# Shaping a minibinder against a homing endonuclease domain protein

The target, a DOD-type homing endonuclease domain-containing protein from Candidatus Kaiserbacteria (possibly one domain of it): MGAIKTLRYPKKSHRKKVTIPKRSKALAEFHGIMLGDGGIGNPWQATITLNATKDREYARYIQKLVSDLFALAPVIIKSKDRDALRILINSTTTVDFLVSSGLSRGNKLAKGLRIPKWILAKPSYRLACVRGLVDTDGCIFIHKHVVAKKLYRNIGLTFSSRSPELIFQVAAILGEFKIVPHITMRGTDIYLYQADAVARYLEIFGSSNTRITSVYEQWRGDRAA

The starting design, an 87-residue minibinder: DDDDDDDDEEYASELLLATVLIEVIVKPLGKYFPRGSPSDLEEMIERFLRVVRDFKDAVTNPEAKAGYRNLERFLKFMLELLRARRR

Folding the sequences together gives this model.
């Protein structure tokens, strides 16, 4: 068992103990983040892999979320070879807790990646978990097309997963809040094609990722001009 | 409790959720069934069954729970038919 090297030395207070959180909206959002971009490959470590350029502020949000939930300071490592960063949560106790609360060790897809039942039990938990999933595996986009010689700039939102269970769970939860999704033929993508649907999504679910919120605010500001 | 005022909307949400699951699950099955192999369709039905069971166990509204129970029975029946055709 090798020691895990970090980019900086932790303070003594960070090695004392870890809090086991109660079920909450914050924990449900963290589960969504883990289902999206996270992994548990080792007994002592959970990881979240993000884009180093686009998700820099979101990484700070996740650091605070982890600190608030577990009373530990995660380590951030930037990859030398890719535009990626990893948030490392180094705690056997936290990993054991996360697995007991619905996350899988190893290959998530092989084990049926889906939202755990305790999150499905409350609308506010379902809402928070979907926010975490979309903030990690979602994409907001603007496309242009011409109809009857008028230029239209439409905003859309997608969520992608190779888990058909997760796709249907997310689609059903969106429908709970009257956002009817389009699921692609292969069943791997959810699309919100209408600006009204994207606006309702952001009003109801929100986003903690500036990658999403900044594009929407730019699009809304351009329409007002 | 920080979420107590959600219970009234939870009742309405659970009924709407059951309706969306039927529309979201059943429509892809209809499109997939004519084109997919029997083993691919069985696998997809098993995945839908897992989702339906999770919602059935999680929801508290009796009408929503009964709806998920009925969908579960339907998907089990489809699976049995597909397996019988292979014999």
């Amino acid at each position: 068992m090798g020691a895990i090297k970090t980019l900086r030395y932790p303070k003594k207070s960070h090695r004392k103990k870890v809090t086991i959180p109660k079920r909450s909206k914050a924990l449900a959002e963290f589960h969504g983040i883990m289902l999206g971009d996270g992994g548990i490959g080792n007994p002592w470590q959970a990881t979240i892999t993000l884009n180093a350029t686009k998700d820099r502020e979101y990484a700070r949000y996740i650091q605070k979320l982890v600190s608030d939930l577990f009373a530990l300071a995660p380590v951030i490592i930037k990859s030398k070879d890719r535009d990626a960063l990893r948030i490392l949560i180094n705690s056997t106790t936290t990993v054991d807790f996360l697995v007991s609360s619905g996350l899988s060790r190893g290959n998530k897809l092989a084990k049926g990646l889906r939202i755990p039942k305790w999150i499905l039990a409350k609308p506010s938990y379902r809402l928070a978990c979907v926010r975490g999933l979309v903030d990690t595996d979602g994409c907001i986009f603007i496309h242009k097309h011409v109809v009857a010689k008028k230029l239209y700039r439409n905003i859309g939102l997608t969520f992608s997963s190779r888990s058909p269970e997760l796709i249907f769970q997310v689609a059903a939860i969106l429908g709970e809040f009257k956002i009817v999704p389009h699921i692609t033929m292969r069943g791997t993508d959810i699309y919100l094609y209408q600006a009204d649907a994207v606006a309702r999504y952001l009003e109801i679910f929100g986003s903690s990722n500036t990658r999403i919120t900044s594009v929407y605010e730019q699009w809304r500001g351009d329409r007002a001009a | 409790d920080d979420d107590d005022d959600d219970d009234d909307e939870e009742y309405a949400s659970e009924l709407l959720l059951a309706t969306v699951l039927i529309e979201v699950i059943v429509k892809p099955l209809g499109k997939y069934f004519p084109r997919g192999s029997p083993s691919d369709l069985e696998e997809m039905i098993e995945r839908f069954l897992r989702v339906v069971r999770d919602f059935k166990d999680a929801v508290t509204n009796p009408e929503a729970k009964a709806g998920y129970r009925n969908l579960e029975r339907f998907l089990k029946f489809m699976l049995e038919l597909l397996r019988a055709r292979r014999r």

Two binder helices lie across a mostly helical site. Helix 1 sets leucines, valines and an isoleucine against the target surface around F168, A172 and G175. Helix 2 reaches target P164, Q169 and L120, and forms salt bridges with target E165, R114 and K117.

All structures and binding outcomes here are computed, not measured. Each candidate is made from, and compared with, the best design so far, called the reference.

## The patch around target P123

The first candidate, S13H in helix 1, leaves predicted binding about the same. Serine rests against target E176. Histidine hydrogen bonds to that glutamate and also reaches target P123 and F177. Elsewhere, binder Y32 picks up target M185, while binder L16 and V24 lose target G175 and I183, respectively. The gains and losses may cancel, and the starting design remains the reference.

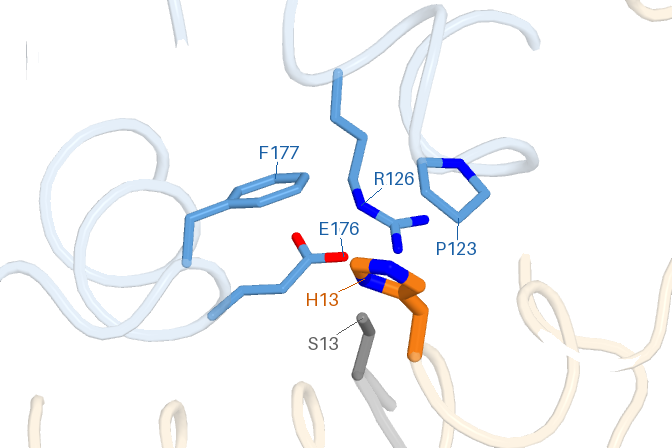
S13H beside target P123, R126, E176 and F177, with the old side chain in gray, the new one in orange and target residues in blue. In every panel, a dashed line is a polar contact in that particular model; only those that persist from model to model count as bonds in the text.

With D5F, in the binder's N-terminal loop, predicted binding is much stronger. The aspartate has no steady partner, whereas phenylalanine settles among target P123, S124, L127 and F177. Binder D4 also gains a salt bridge to target K25, and binder L17 meets target R126 and I173. The ring probably covers a largely nonpolar patch that a charged side chain cannot use, anchoring the loop as it does so. This candidate becomes the reference.

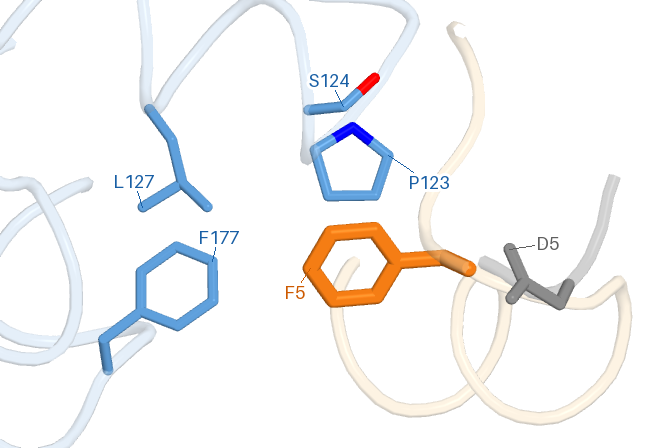
D5F with target P123, S124, L127 and F177.

## Along helix 1, from target E176 to M185

L16R+Y32Q ranks about level with the reference and is not kept. Binder L16 lies against target E176 and K178, and arginine trades that packing for a hydrogen bond to the E176 backbone, apparently an even exchange. At binder position 32, glutamine only grazes target M185, as tyrosine does.

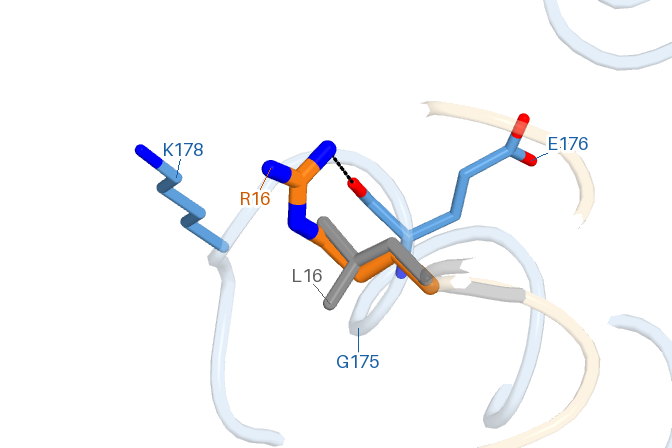
L16R with target G175, E176 and K178.

L21E+D54I, one substitution in each helix, ranks far worse and is dropped. The candidate cannot be placed reliably on the target, so only the old contacts offer clues. Binder L21 sits against target A172, where a glutamate would probably pay to bury its charge. Binder D54 pairs with target R114 and touches target K117, and isoleucine cannot make that salt bridge. Either substitution, or both, could be responsible.

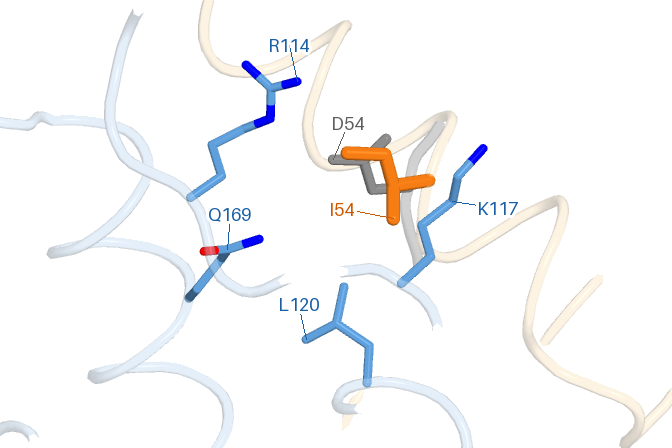
D54I, laid onto the earlier design's pose, with target R114, K117, L120 and Q169.

For V24L+K31R, predicted affinity is higher. Binder V24 touches target F168 and A171, and the longer leucine keeps both while extending to A172. Binder K31 has no lasting contact, and arginine just brushes target M185. Fuller nonpolar packing at position 24 is a plausible explanation, although neither substitution is tested alone. Both join D5F in the reference.

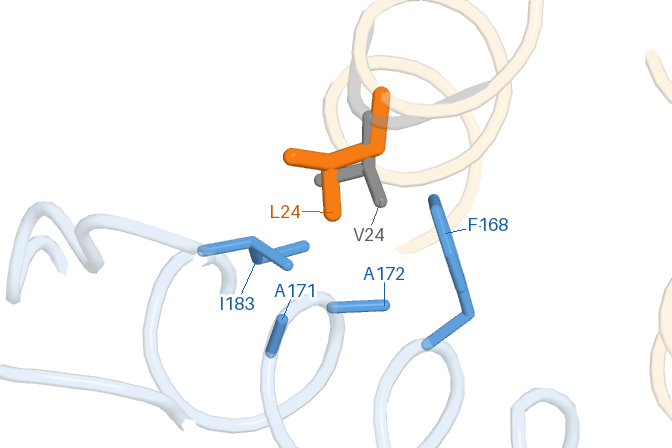
V24L with target F168, A171, A172 and I183.

The modelled interface improves with E10T+P28F. Binder position 10 touches target P123 as either glutamate or threonine. The contacts change more at binder position 28, where proline has no steady partner and phenylalanine reaches target F168, M185 and G187. Binder R31 now rests on M185 too, while in the loop, binder D1 gains a salt bridge to target K122 and the backbone of binder D4 hydrogen bonds to target S124.

The ring may extend the nonpolar interface, and removing a proline may steady helix 1, but a contribution from E10T cannot be excluded. Both substitutions are carried forward.

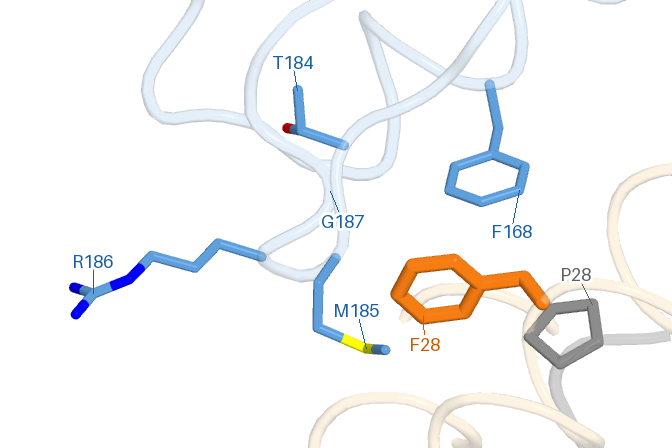
P28F with target F168, T184, M185, R186 and G187.

L21Q+R35K makes little difference to predicted affinity, so the reference stands. At binder position 21, glutamine keeps leucine's contact with target A172 but loses F168. At position 35, lysine only skims target M185, which arginine lies against. Position 21 can evidently take a neutral polar residue here, which suggests that the earlier L21E+D54I result owes more to the added charge or to D54I than to losing leucine.

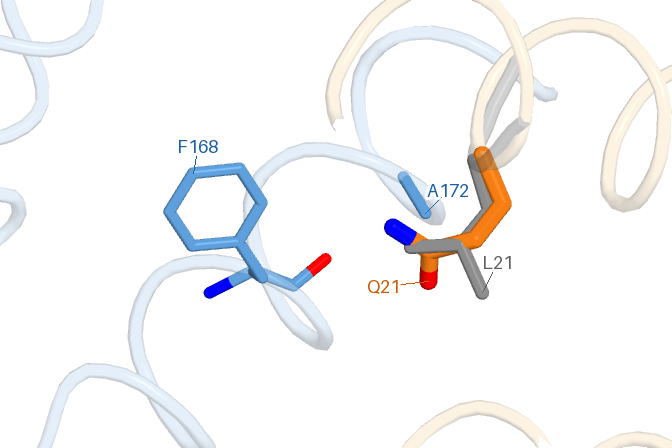
L21Q with target F168 and A172.

## Helix 2 and the edges of the site

Y32F+R47A ranks much like the reference and is set aside. Either ring at binder position 32 makes only glancing contact with target M185. Alanine at binder position 47 stays against target P164 and E165 but gives up arginine's salt bridge to E165. A new salt bridge between binder E43 and target K111 may compensate.

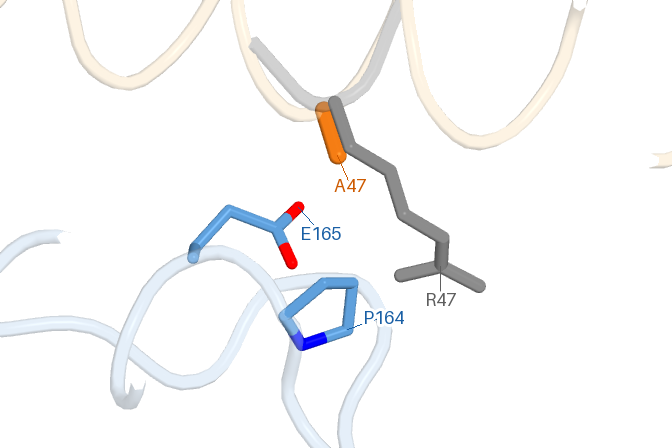
R47A with target P164 and E165.

With L16Y, on helix 1, predicted binding is essentially unchanged, and leucine stays. Tyrosine lies against the same target residues, E176 and K178, and its ring and hydroxyl find no additional partner.

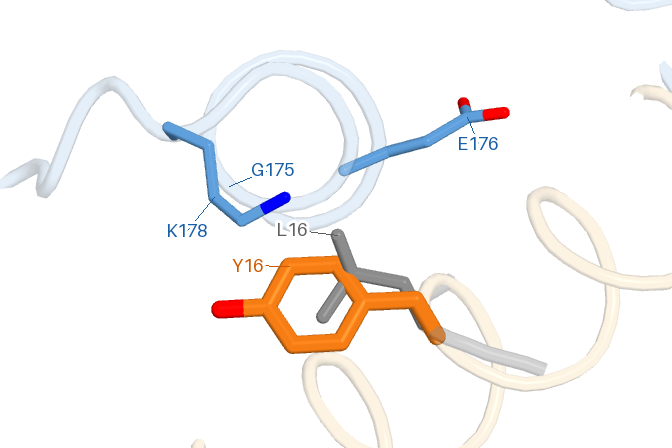
L16Y with target G175, E176 and K178.

F48L+F55A is predicted to leave the complex about as stable as before. Leucine at binder position 48 preserves the contact with target F168. Binder F55 lies across target L120 and Q169, whereas alanine hardly reaches L120, and binder A58 loses target A121. New contacts from binder S13 to target P123 and from binder F28 to target R186 may offset this. Neither of the removed rings appears essential, but the reference retains them.

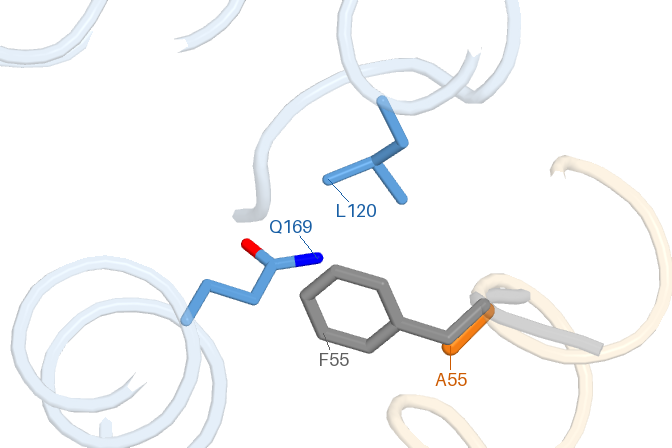
F55A with target L120 and Q169.

F48Y+V51P is predicted to destabilize the complex greatly and is not kept. Local contacts actually grow: binder position 48 adds target P164 to F168, and position 51 adds target F168 to E165 and Q169. However, the binder shifts on the target. Its D2 loses target S24 and a hydrogen bond to the backbone of target K25, and its D4 loses the salt bridge to that lysine.

Proline lacks the backbone NH that a helix needs for hydrogen bonding, so distortion of helix 2 is a likely cause. The tyrosine hydroxyl could also be hard to accommodate.

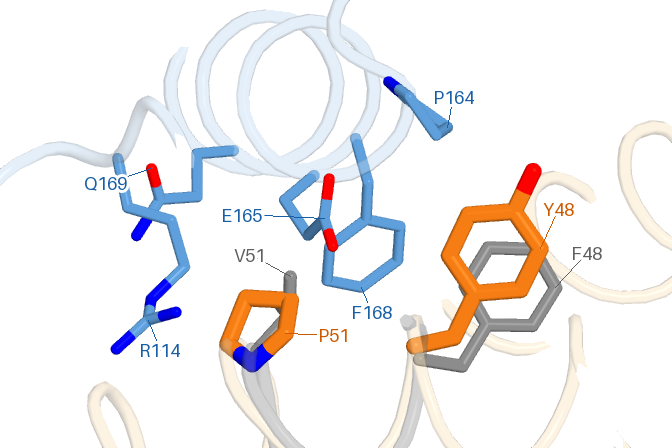
F48Y+V51P with target R114, P164, E165, F168 and Q169.

With E14Y+R47Q, the modelled interface deteriorates sharply, and the reference is unchanged. Binder E14 only grazes target A121 and R126, while tyrosine rests on A121 and hydrogen bonds to its backbone. Glutamine at binder position 47 still touches target P164 and E165, without the salt bridge. The binder's loop loses its salt bridge from D1 to target K122 and its hydrogen bonds from D3 and D4 to target S124.

Since the candidate containing R47A tolerates losing the E165 salt bridge, that loss alone seems an unlikely explanation. The tyrosine may disturb how the loop sits, but the contacts do not settle the cause.

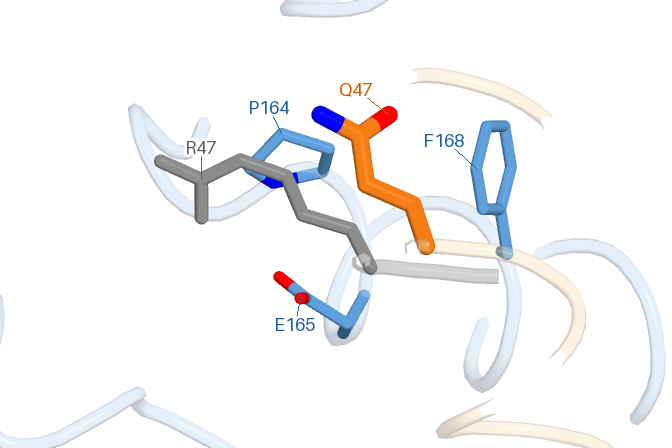
R47Q with target P164, E165 and F168.

## The rim at target K178 and the binder's loop

L16F ranks neither better nor worse and is not adopted. Like leucine and tyrosine, phenylalanine lies against target E176 and K178. This charged rim seems to offer a larger nonpolar group little extra to bury.

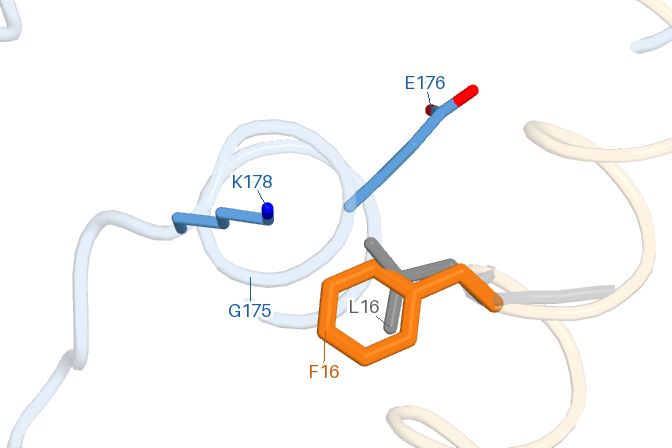
L16F with target G175, E176 and K178.

For T10I+L16N, predicted affinity holds about steady, and neither substitution is kept. Isoleucine maintains threonine's contact with target P123, while asparagine scarcely reaches target E176 and K178, leucine's partners. The binder's loop also loses some contacts, including the D1 salt bridge to target K122 and the D4 backbone hydrogen bond to target S124. Those links, like close packing at position 16, appear dispensable here.

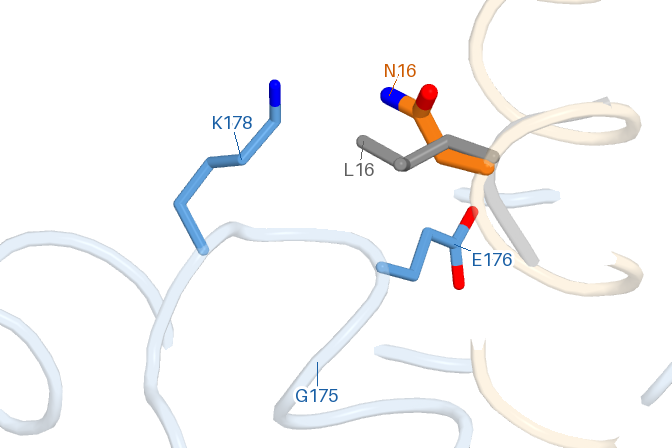
L16N with target G175, E176 and K178.

D3P leaves predicted binding much as it is, so aspartate stays. Binder D3 touches target K122 and hydrogen bonds to target S124, whereas proline lies against target K25, S124 and Y125. Its neighbours adjust: binder D1 swaps its salt bridge with K122 for a backbone hydrogen bond, and binder D2 moves its hydrogen bond from the backbone of target K25 to that of S124. The loop seems able to adopt alternative arrangements of similar value.

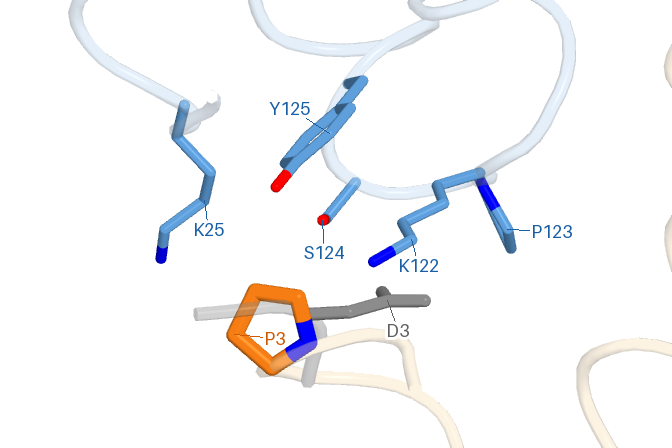
D3P with target K25, K122, P123, S124 and Y125.

## The whole interface

The best design carries D5F+E10T+V24L+P28F+K31R. It ranks far better than the starting design, and its interface is predicted with confidence.

Its sequence: DDDDFDDDETYASELLLATVLIELIVKFLGRYFPRGSPSDLEEMIERFLRVVRDFKDAVTNPEAKAGYRNLERFLKFMLELLRARRR

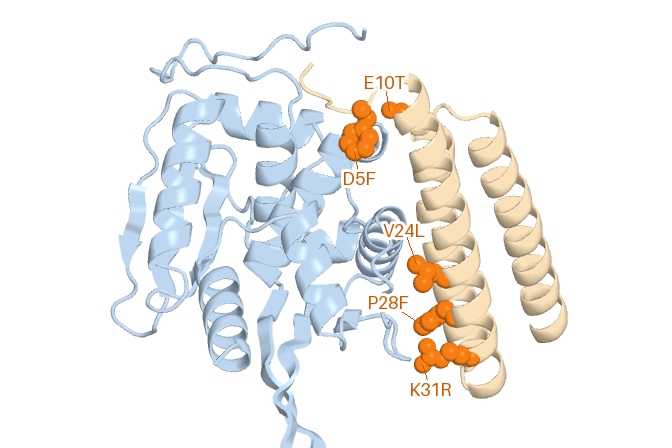
The final complex, with the target in pale blue, the binder in pale orange and the side chains that differ from the start as orange spheres.

Against this target, the predictions favor extending nonpolar contact at both ends of helix 1. The clearest case is phenylalanine at binder position 5, against target P123, L127 and F177. They also favor leucine at binder position 24, over target F168, A171 and A172, and phenylalanine at 28, between target F168 and M185, although these are tested only alongside K31R and E10T, respectively. Binder L17, V20 and I25 fill out this face in the models but are never varied.

Other binder positions are more permissive. Position 16 accepts charged, polar and aromatic side chains without a predicted gain, position 3 accepts proline, and the rings at 48 and 55 can shrink. Extra hydrogen bonds around target E176 bring no evident benefit.

The predictions disfavor a negative charge at binder position 21 combined with loss of the D54 salt bridge to target R114, a helical proline at 51 combined with tyrosine at 48, and tyrosine at 14 combined with glutamine at 47. Because these pairs are never separated, the cautious course is to keep position 21 uncharged, position 54 acidic and helix 2 free of proline, and to avoid a bulky ring at position 14.